The starting design is a nanobody that sits against a DUF3006 domain-containing protein from Nanoarchaeota, covering a helix near the target's C terminus and reaching across to the neighbouring strands. All structures here are models, and every verdict on binding is a prediction scored from them, with nothing measured.

Target sequence: MYESFDYIKEGIIYGKIKNIMKDKVIIEISGKEYAFDKPVDINKLNLGDYVRFYMKNNNIIYIEKISQNLYENIKKILESLNE

Starting nanobody: QVQLVESGGGLVQAGGSLRLSCAASGRTSSISAMGWYRQAPGKQRELVAAITTNGKTVYGDFVKGRFTISRGNAKNTVYLQMNSLSVEDTAVYYCAALQVNRGGSGKYFSISKEYWGQGTQVTVSS

Here is the predicted structure of the unmutated complex.
């Protein structure tokens, strides 16, 4: 059972592709897995890809692959805001 | 909106130093972190350094202690001191600023805005 994802009016989120299903994509965000409706550009992505995606009104508008290094560095920046 | 203006780029010999500056103007109170990214021809943009509003710093692995990010007295300016430069450091350096929100439950962050400067060229000659 995947976690409920909070409503997002608008924002960019970083995550890792965990599964690509018929109608849904499963993305790990901060250690938890969430299900989203598949965006039209999902065809360019694979399992295990690190991604940044733009959400508007709880829908993924676009999604793109990023390097693991960029993902880890932005994750460090975001986690540092909690310290 | 926020505008970012970089300065301090140029030509430097290997082993030399440069100091980059980035000044933010506009609605800067909502900025959560500022930093530097770089992009060389044919390569992906990569993080060089970032500093958060609570003073924490993050560096890209390639920095290896050679660069230091700091914030000016008026929080709206960040500096990148770049020492021991090599040819591999040749790139366009972009200042960036992040505006960040927590998710509704507080379990994750979303980036509500990313701001980018126009970039400043750093060229390291051998």
């Amino acid at each position: 059972m995947y976690e409920s994802f909070d409503y997002i009016k608008e924002g960019i989120i970083y995550g890792k592709i965990k599964n690509i299903m018929k109608d849904k994509v499963i993305i790990e965000i901060s250690g938890k897995e969430y299900a989203f409706d598949k965006p039209v550009d999902i065809n360019k992505l694979n399992l295990g890809d690190y991604v940044r995606f733009y959400m508007k009104n709880n829908n993924i508008i676009y999604i793109e692959k990023i390097s693991q290094n960029l993902y880890e560095n932005i994750k460090k920046i975001l986690e540092s805001l909690n310290e | 909106q926020v505008q970012l203006v970089e300065s301090g780029g140029g030509l430097v010999q290997a082993g030399g130093s440069l100091r980059l500056s980035c000044a933010a103007s506009g609605r800067t109170s909502s900025i959560s972190a500022m930093g530097w990214y770089r992009q060389a021809p044919g390569k992906q943009r990569e993080l060089v350094a970032a500093i958060t509003t609570n003073g924490k710093t993050v560096y890209g692995d390639f920095v290896k202690g050679r660069f230091t990010i700091s914030r000016g007295n008026a929080k709206n300016t960040v500096y990148l001191q770049m020492n021991s430069l090599s040819v591999e450091d040749t790139a366009v350096y972009y200042c960036a600023a992040l505006q960040v929100n927590r998710g509704g439950s507080g379990k994750y962050f979303s980036i509500s805005k990313e701001y980018w400067g126009q970039g400043t060229q750093v060229t390291v000659s051998s």

Residues are numbered sequentially along each chain, without an antibody numbering scheme. The binder's Leu47, Ala50 and Val58 rest on Ile77 of the target helix, while its Ser32, Thr52, Val100 and Phe109 gather around target Leu81. The long CDR3 loop also reaches the strands, where binder Glu114 meets target Ile12, Tyr14 and Arg52. This design is the current lead as the rounds begin.

In round 1, what follows from Val58Ile and Ser112Thr? In CDR2, Val58 lies against target Lys76 and Ile77; in CDR3, Ser112 grazes target Gly11.

Prediction: The pair is harmless by the score, and the lead is unchanged. Ile58 keeps the same partners, Thr112 has no stable contact, and binder Lys56 gains a salt bridge to target Glu83. Both substitutions may be too conservative to matter.

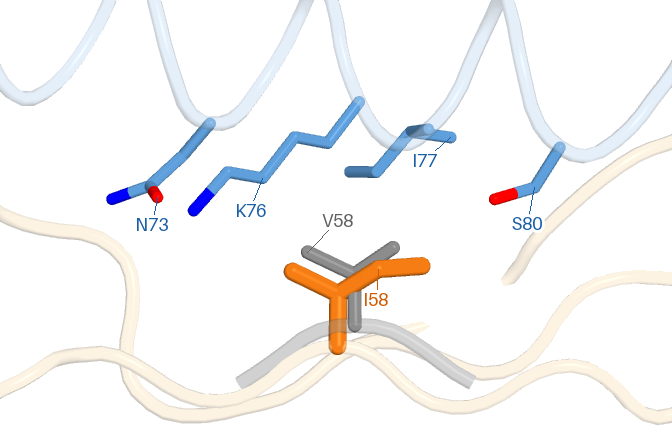
Val58Ile beside target Lys76 and Ile77, with the old side chain gray, the new one orange and target residues blue. Only one of the repeated predictions is pictured each time, with dashes for its possible hydrogen bonds; the discussion ignores those that don't recur across predictions.

Ser105 in CDR3 only brushes target Asp6. How does Ser105Arg fare in round 2?

Prediction: Predicted binding is about the same, and serine stays. Despite its opposite charge, arginine also just brushes Asp6 and forms no salt bridge.

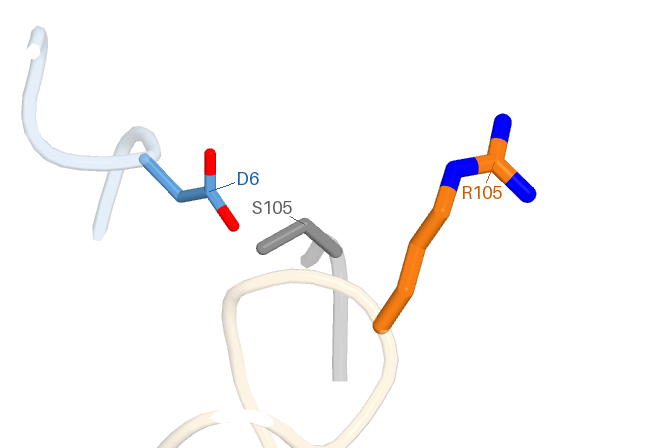
Ser105Arg near target Asp6.

Round 3 pairs Ser32Asp with Ser112Leu. With CDR1's Ser32 resting on target Leu81 and Ser112 skimming target Gly11, what happens?

Prediction: The modelled interface improves, and this becomes the current lead. Asp32 stays on Leu81, and Leu112 lightly touches target Glu10. Binder Asn101 gains a hydrogen bond to the Glu10 backbone, while binder Arg102 loses its bond to target Asn82. Neither substitution can be credited alone.

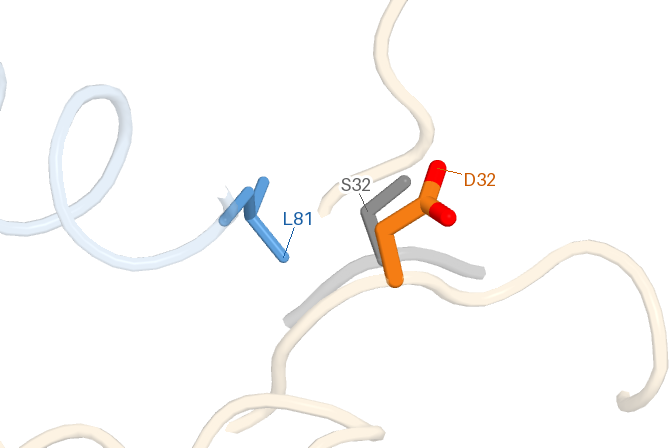
Ser32Asp beside target Leu81.

Phe109 in CDR3 lies against target Leu78, Leu81 and Asn82. What does adding a hydroxyl, Phe109Tyr, do in round 4?

Prediction: There is neither a predicted gain nor a loss, so phenylalanine remains. Tyrosine keeps those contacts and hydrogen-bonds to Asn82, which may only repay the cost of taking its hydroxyl out of water.

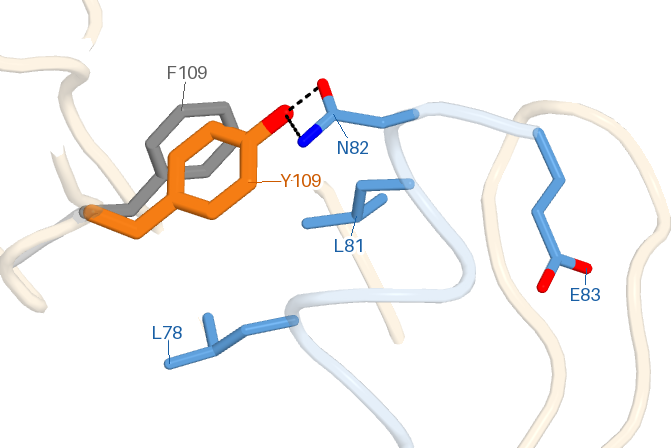
Phe109Tyr with target Leu78, Leu81 and Asn82.

What comes of Val100Leu with Gly104Arg, both in CDR3, in round 5? Val100 sits on target Leu81, and Gly104 scarcely reaches target Asp6.

Prediction: Predicted binding is weaker, and both are dropped. Leu100 adds contact with target Leu78 and Arg104 grazes target Asp6 and Tyr7, but binder Asp32 comes off Leu81. Extra bulk at either position may displace neighbours.

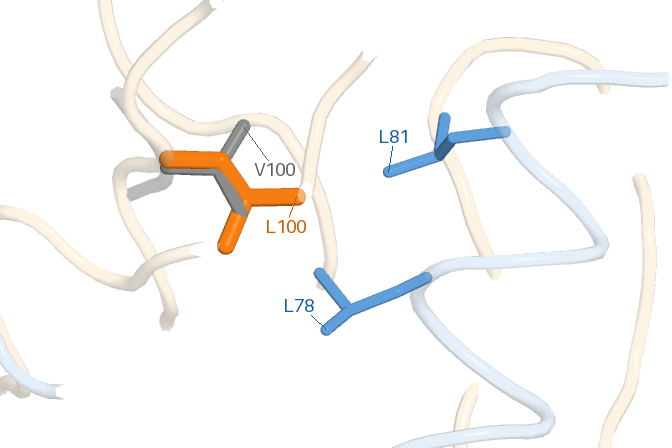
Val100Leu beside target Leu78 and Leu81.

Round 6 combines Val100Phe, at that same Leu81 contact, with Glu114Val. Binder Glu114 has a hydrogen bond to target Tyr14 and a salt bridge to target Arg52. Where does the balance fall?

Prediction: The variant is inferior by the score and is set aside. Phe100 spreads over target Ile77, Leu78 and Leu81, but Val114 holds no lasting contact. Losing glutamate's polar links plausibly outweighs the added packing, though the ring could contribute to the loss.

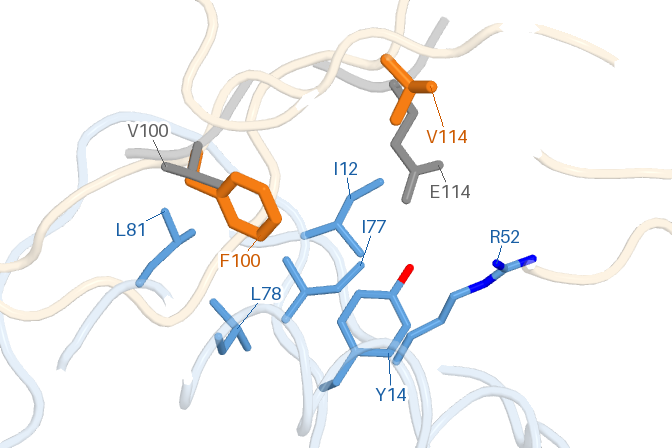
Val100Phe and Glu114Val with target Tyr14, Arg52, Ile77, Leu78 and Leu81.

Tyr108 in CDR3 contacts target Phe5, Asp6, Ile29 and Tyr34, and hydrogen-bonds to the Asp6 backbone. What is the effect of Tyr108Asp in round 7?

Prediction: It is predicted to be harmless, though it is not adopted. Asp108 merely brushes target Ser30, while binder Ile111 gains packing against target Ile12. The ring's contacts seem to be dispensable.

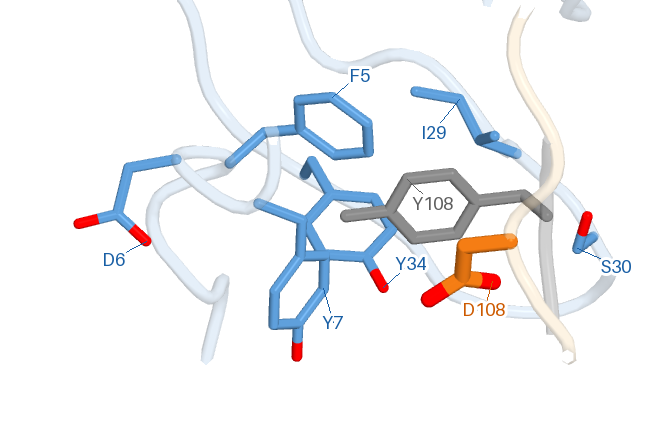
Tyr108Asp with target Phe5, Asp6, Ile29, Ser30 and Tyr34.

How does round 8 turn out, with Thr52Asp at a CDR2 position that leans on target Leu81?

Prediction: The modelled interface deteriorates, so threonine is kept. Asp52 still meets Leu81, but binder Lys56 leaves target Ser80 and binder Tyr108 loses its bond to target Asp6. At this spot, a charge probably suits the leucine less than threonine's methyl group does.

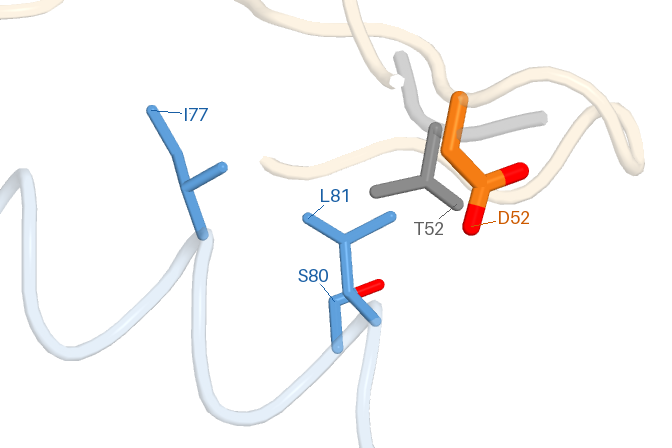
Thr52Asp near target Ile77, Ser80 and Leu81.

Binder Asp32 also rests on target Leu81. What does the hydrophobic substitution Asp32Ile bring in round 9?

Prediction: It brings a predicted loss, and the lead stands. Ile32 keeps the contact, but the pose shifts, taking binder Leu47 off target Ile77 and binder Thr52 off Leu81. The branched side chain may fit only by disturbing the surrounding packing.

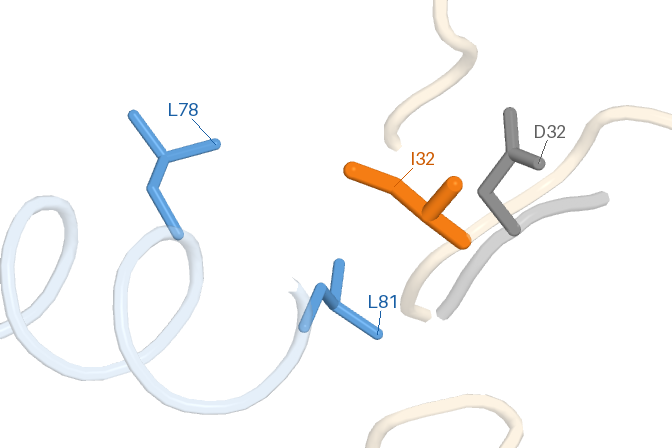
Asp32Ile beside target Leu78 and Leu81.

And what of an aromatic ring at the same Leu81 contact, Asp32Tyr, in round 10?

Prediction: Tyrosine is predicted to be harmful and is discarded. It touches Leu81, but binder Asn101 and Tyr108 lose their hydrogen bonds to the target backbone. A large residue here may unsettle CDR3.

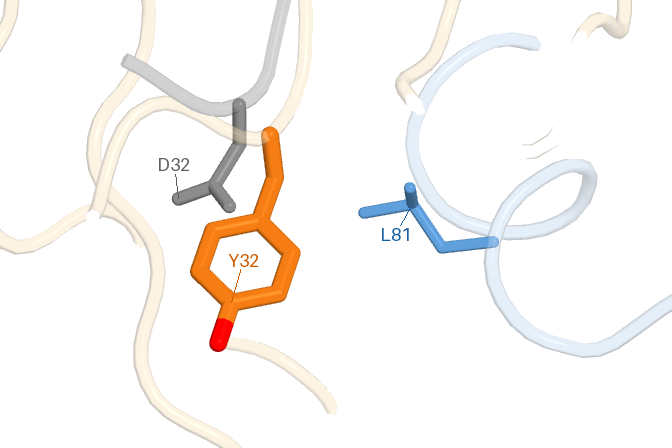
Asp32Tyr beside target Leu81.

Round 11 tries Asp32Asn with Ser110Ala. Asp32 lies on target Leu81, and CDR3's Ser110 on target Gly11 and Ile13. How does the pair compare?

Prediction: It is level with the current lead by the score and is not carried forward. Asn32 retains Leu81, while Ala110 keeps only Gly11. Unless the substitutions offset each other, position 32 seems to favor a compact polar residue more than a charge as such.

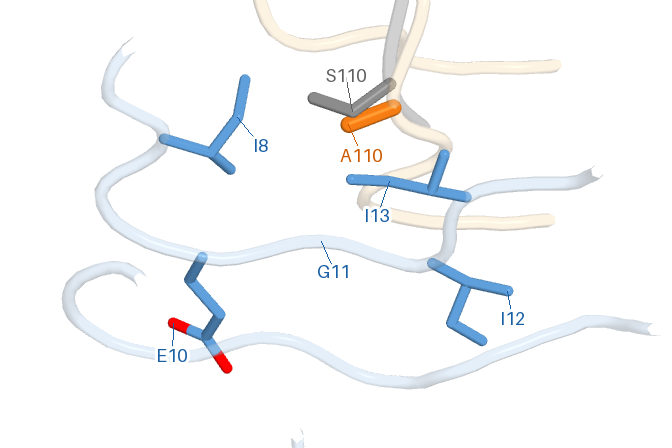
Ser110Ala near target Gly11, Ile12 and Ile13.

In CDR3, Leu98 grazes target Ile77, and Phe109 covers target Leu78, Leu81 and Asn82. What do Leu98Met and Phe109Pro do in round 12?

Prediction: Predicted binding is far stronger, and both enter the current lead. Met98 lightly touches target Ile74, Ile77 and Leu78. Pro109 occupies a different patch, target Phe5, Ile29 and Tyr34, while binder Val100 and Ser110 take up Leu78. Proline's constrained backbone may reshape the loop into a fit that outweighs the hydrogen bonds lost by binder Asn101, Ser105 and Tyr108, although this round cannot separate its effect from methionine's.

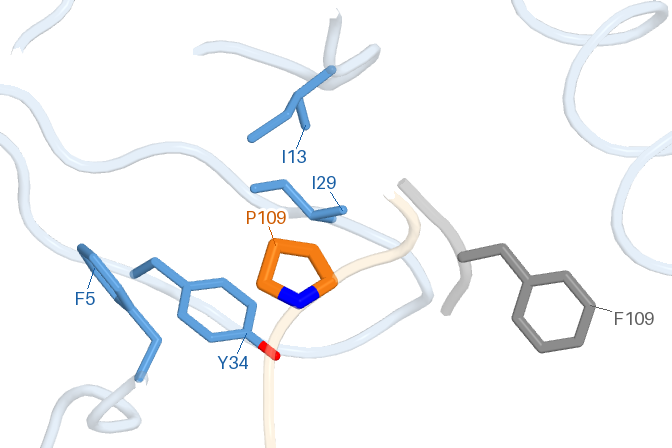
Phe109Pro with target Phe5, Ile13, Ile29 and Tyr34, the old binder laid onto the new pose.

What results from Ile111Trp and Glu114Ile in round 13? In CDR3, Ile111 now nestles against target Ile8, Gly11 and Ile13, while Glu114 touches target Ile12 and bonds to target Tyr14 and Arg52.

Prediction: The predicted loss is large, and neither is kept. The variant cannot be placed reliably on the target, so its contacts are unknown. Crowding by tryptophan, removal of the carboxylate, or both could be responsible.

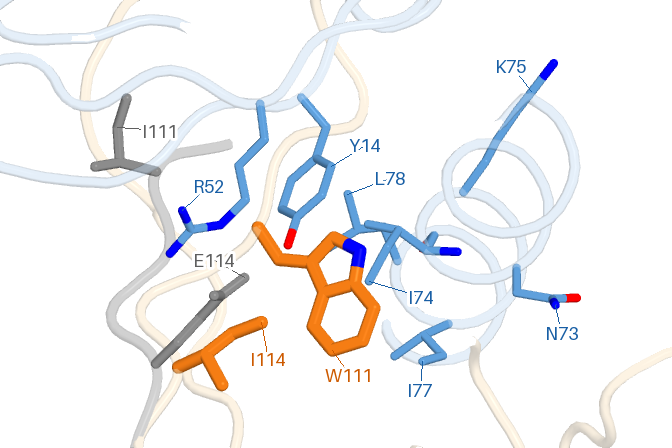
Ile111Trp and Glu114Ile near target Tyr14, Arg52, Ile74 and Leu78, the variant laid onto the earlier design's pose.

Round 14 makes Glu114Phe alone. How does a ring compare with glutamate against target Ile12, Tyr14 and Arg52?

Prediction: Predicted binding is far weaker, so glutamate stays. Phe114 only skims target Ile12, Tyr14 and Ile74, and both the hydrogen bond and the salt bridge disappear. This isolates position 114 and suggests that losing these links also mattered in rounds 6 and 13.

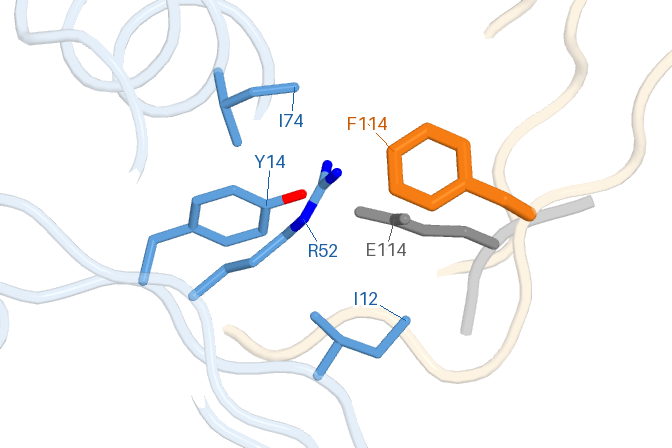
Glu114Phe with target Ile12, Tyr14, Arg52 and Ile74.

Binder Pro109 sits among target Phe5, Ile29 and Tyr34. What happens with the similarly sized Pro109Val in round 15?

Prediction: Valine is inferior by the score, and proline remains. Val109 leaves that patch and just reaches target Leu78, which binder Val100 and Ser110 no longer press against. A small hydrophobic group is apparently insufficient without proline's ring.

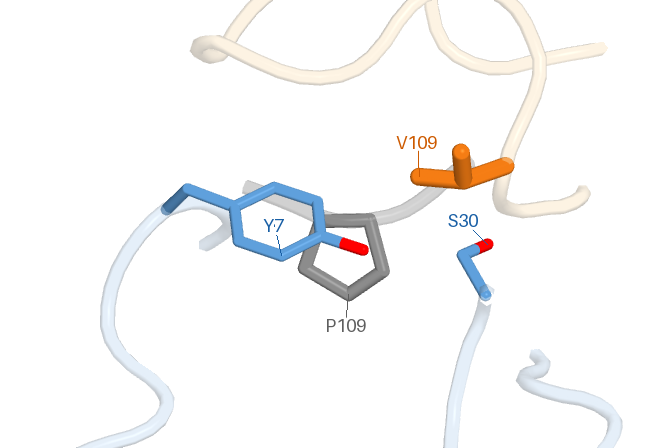
Pro109Val with target Tyr7 and Ser30, the old binder laid onto the new pose.

How do Tyr108Leu and Pro109Leu fare in round 16? Binder Tyr108 now only brushes target Phe5, part of the patch that Pro109 occupies.

Prediction: The modelled interface deteriorates, leaving the lead as it is. Leu108 settles on target Phe5 and Ile29, while Leu109 turns to target Leu78 and Asn82. Binder Val100 and Ser110 again lose Leu78, consistent with proline setting the loop's shape.

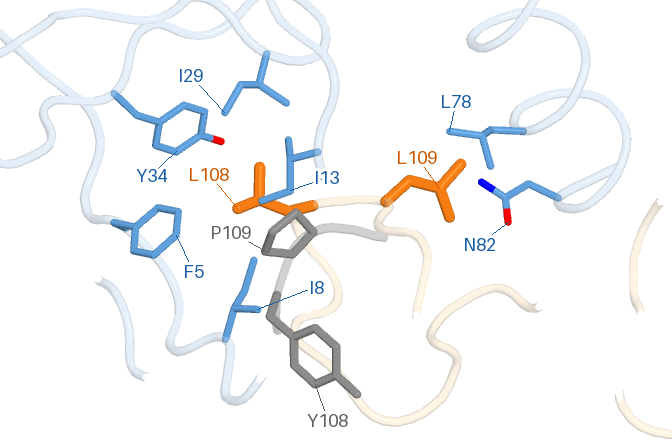
Tyr108Leu and Pro109Leu with target Phe5, Ile29, Leu78 and Asn82, the old binder laid onto the new pose.

Thr53 in CDR2 makes glancing contact with target Leu81. What does removing its methyl group, Thr53Ser, do in round 17?

Prediction: The substitution is predicted to be helpful and joins the current lead. Ser53 touches Leu81 just as lightly, and binder Leu112 loses its packing against target Leu78. These contacts do not explain the gain.

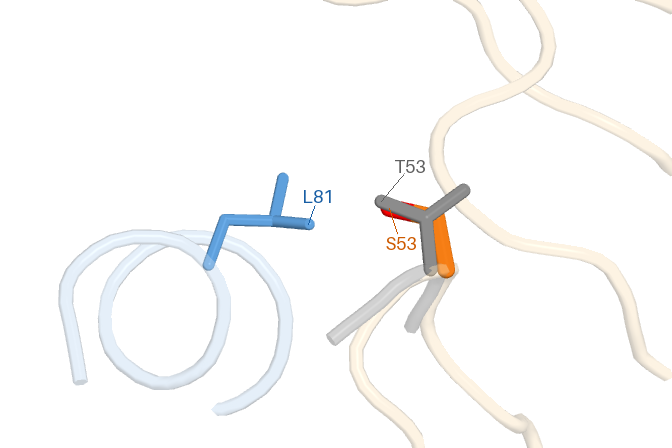
Thr53Ser near target Leu81.

Binder Tyr108 now lies against target Tyr7. What does Tyr108Arg change in round 18?

Prediction: Predicted binding holds steady, and tyrosine is retained. Arg108 passes loosely over target Phe5, Asp6, Tyr7, Ile8 and Tyr34. With aspartate also tolerated earlier, this position appears permissive.

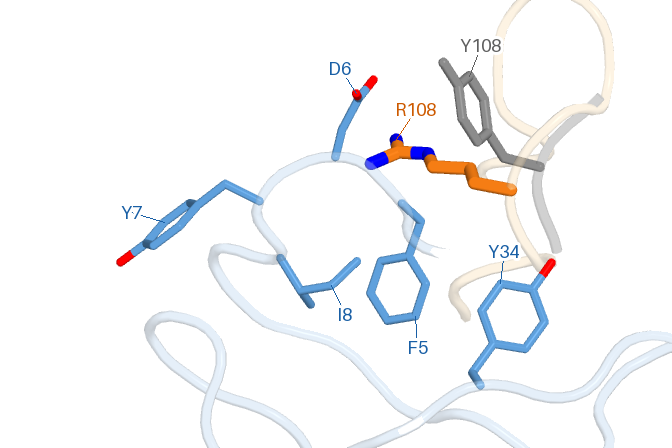
Tyr108Arg with target Phe5, Asp6, Tyr7, Ile8 and Tyr34.

The best design overall comes from round 17 and carries Ser32Asp, Thr53Ser, Leu98Met, Phe109Pro and Ser112Leu. It is far superior to the start by the score, and its interface is modelled with confidence.

Final nanobody: QVQLVESGGGLVQAGGSLRLSCAASGRTSSIDAMGWYRQAPGKQRELVAAITSNGKTVYGDFVKGRFTISRGNAKNTVYLQMNSLSVEDTAVYYCAAMQVNRGGSGKYPSILKEYWGQGTQVTVSS

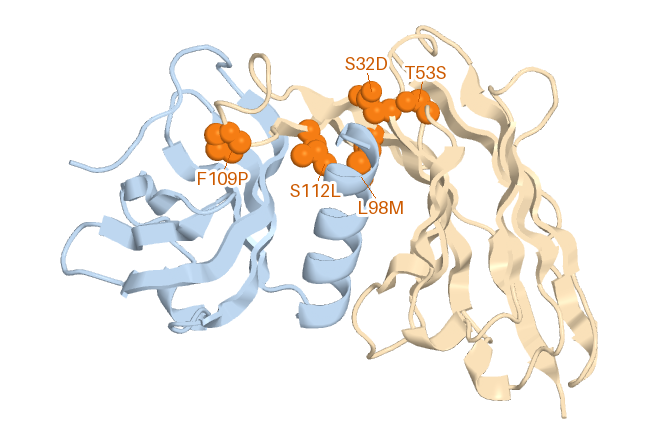
The whole final complex, with the target pale blue, the binder pale orange and side chains that differ from the start as orange spheres.

The predictions favor a binder that covers the target's helix while anchoring CDR3 on the adjacent strands. The clearest preference is for glutamate at binder position 114, facing target Tyr14 and Arg52. Proline is favored at 109, against target Phe5, Ile29 and Tyr34. Between them, binder Ile111 provides hydrophobic packing on target Phe5, Ile8 and Ile13, and binder Leu112 pairs backbone to backbone with target Ile12.

Along the helix, the favored design uses modest nonpolar side chains: binder Leu47, Ala50 and Val58 on target Ile77, and binder Val100 on target Leu78 and Leu81. Around Leu81, the predictions prefer compact polar binder residues, with aspartate or perhaps asparagine at 32, threonine at 52 and serine at 53. Binder positions 105 and 108 leave room for variation.

The predictions argue against hydrophobic replacements for Glu114, bulky residues at 32, aspartate at 52 and giving up Pro109. Larger residues at 100 and 111 are also suspect, although they appear only in paired substitutions. On this target, adding contacts does not by itself make predicted binding stronger.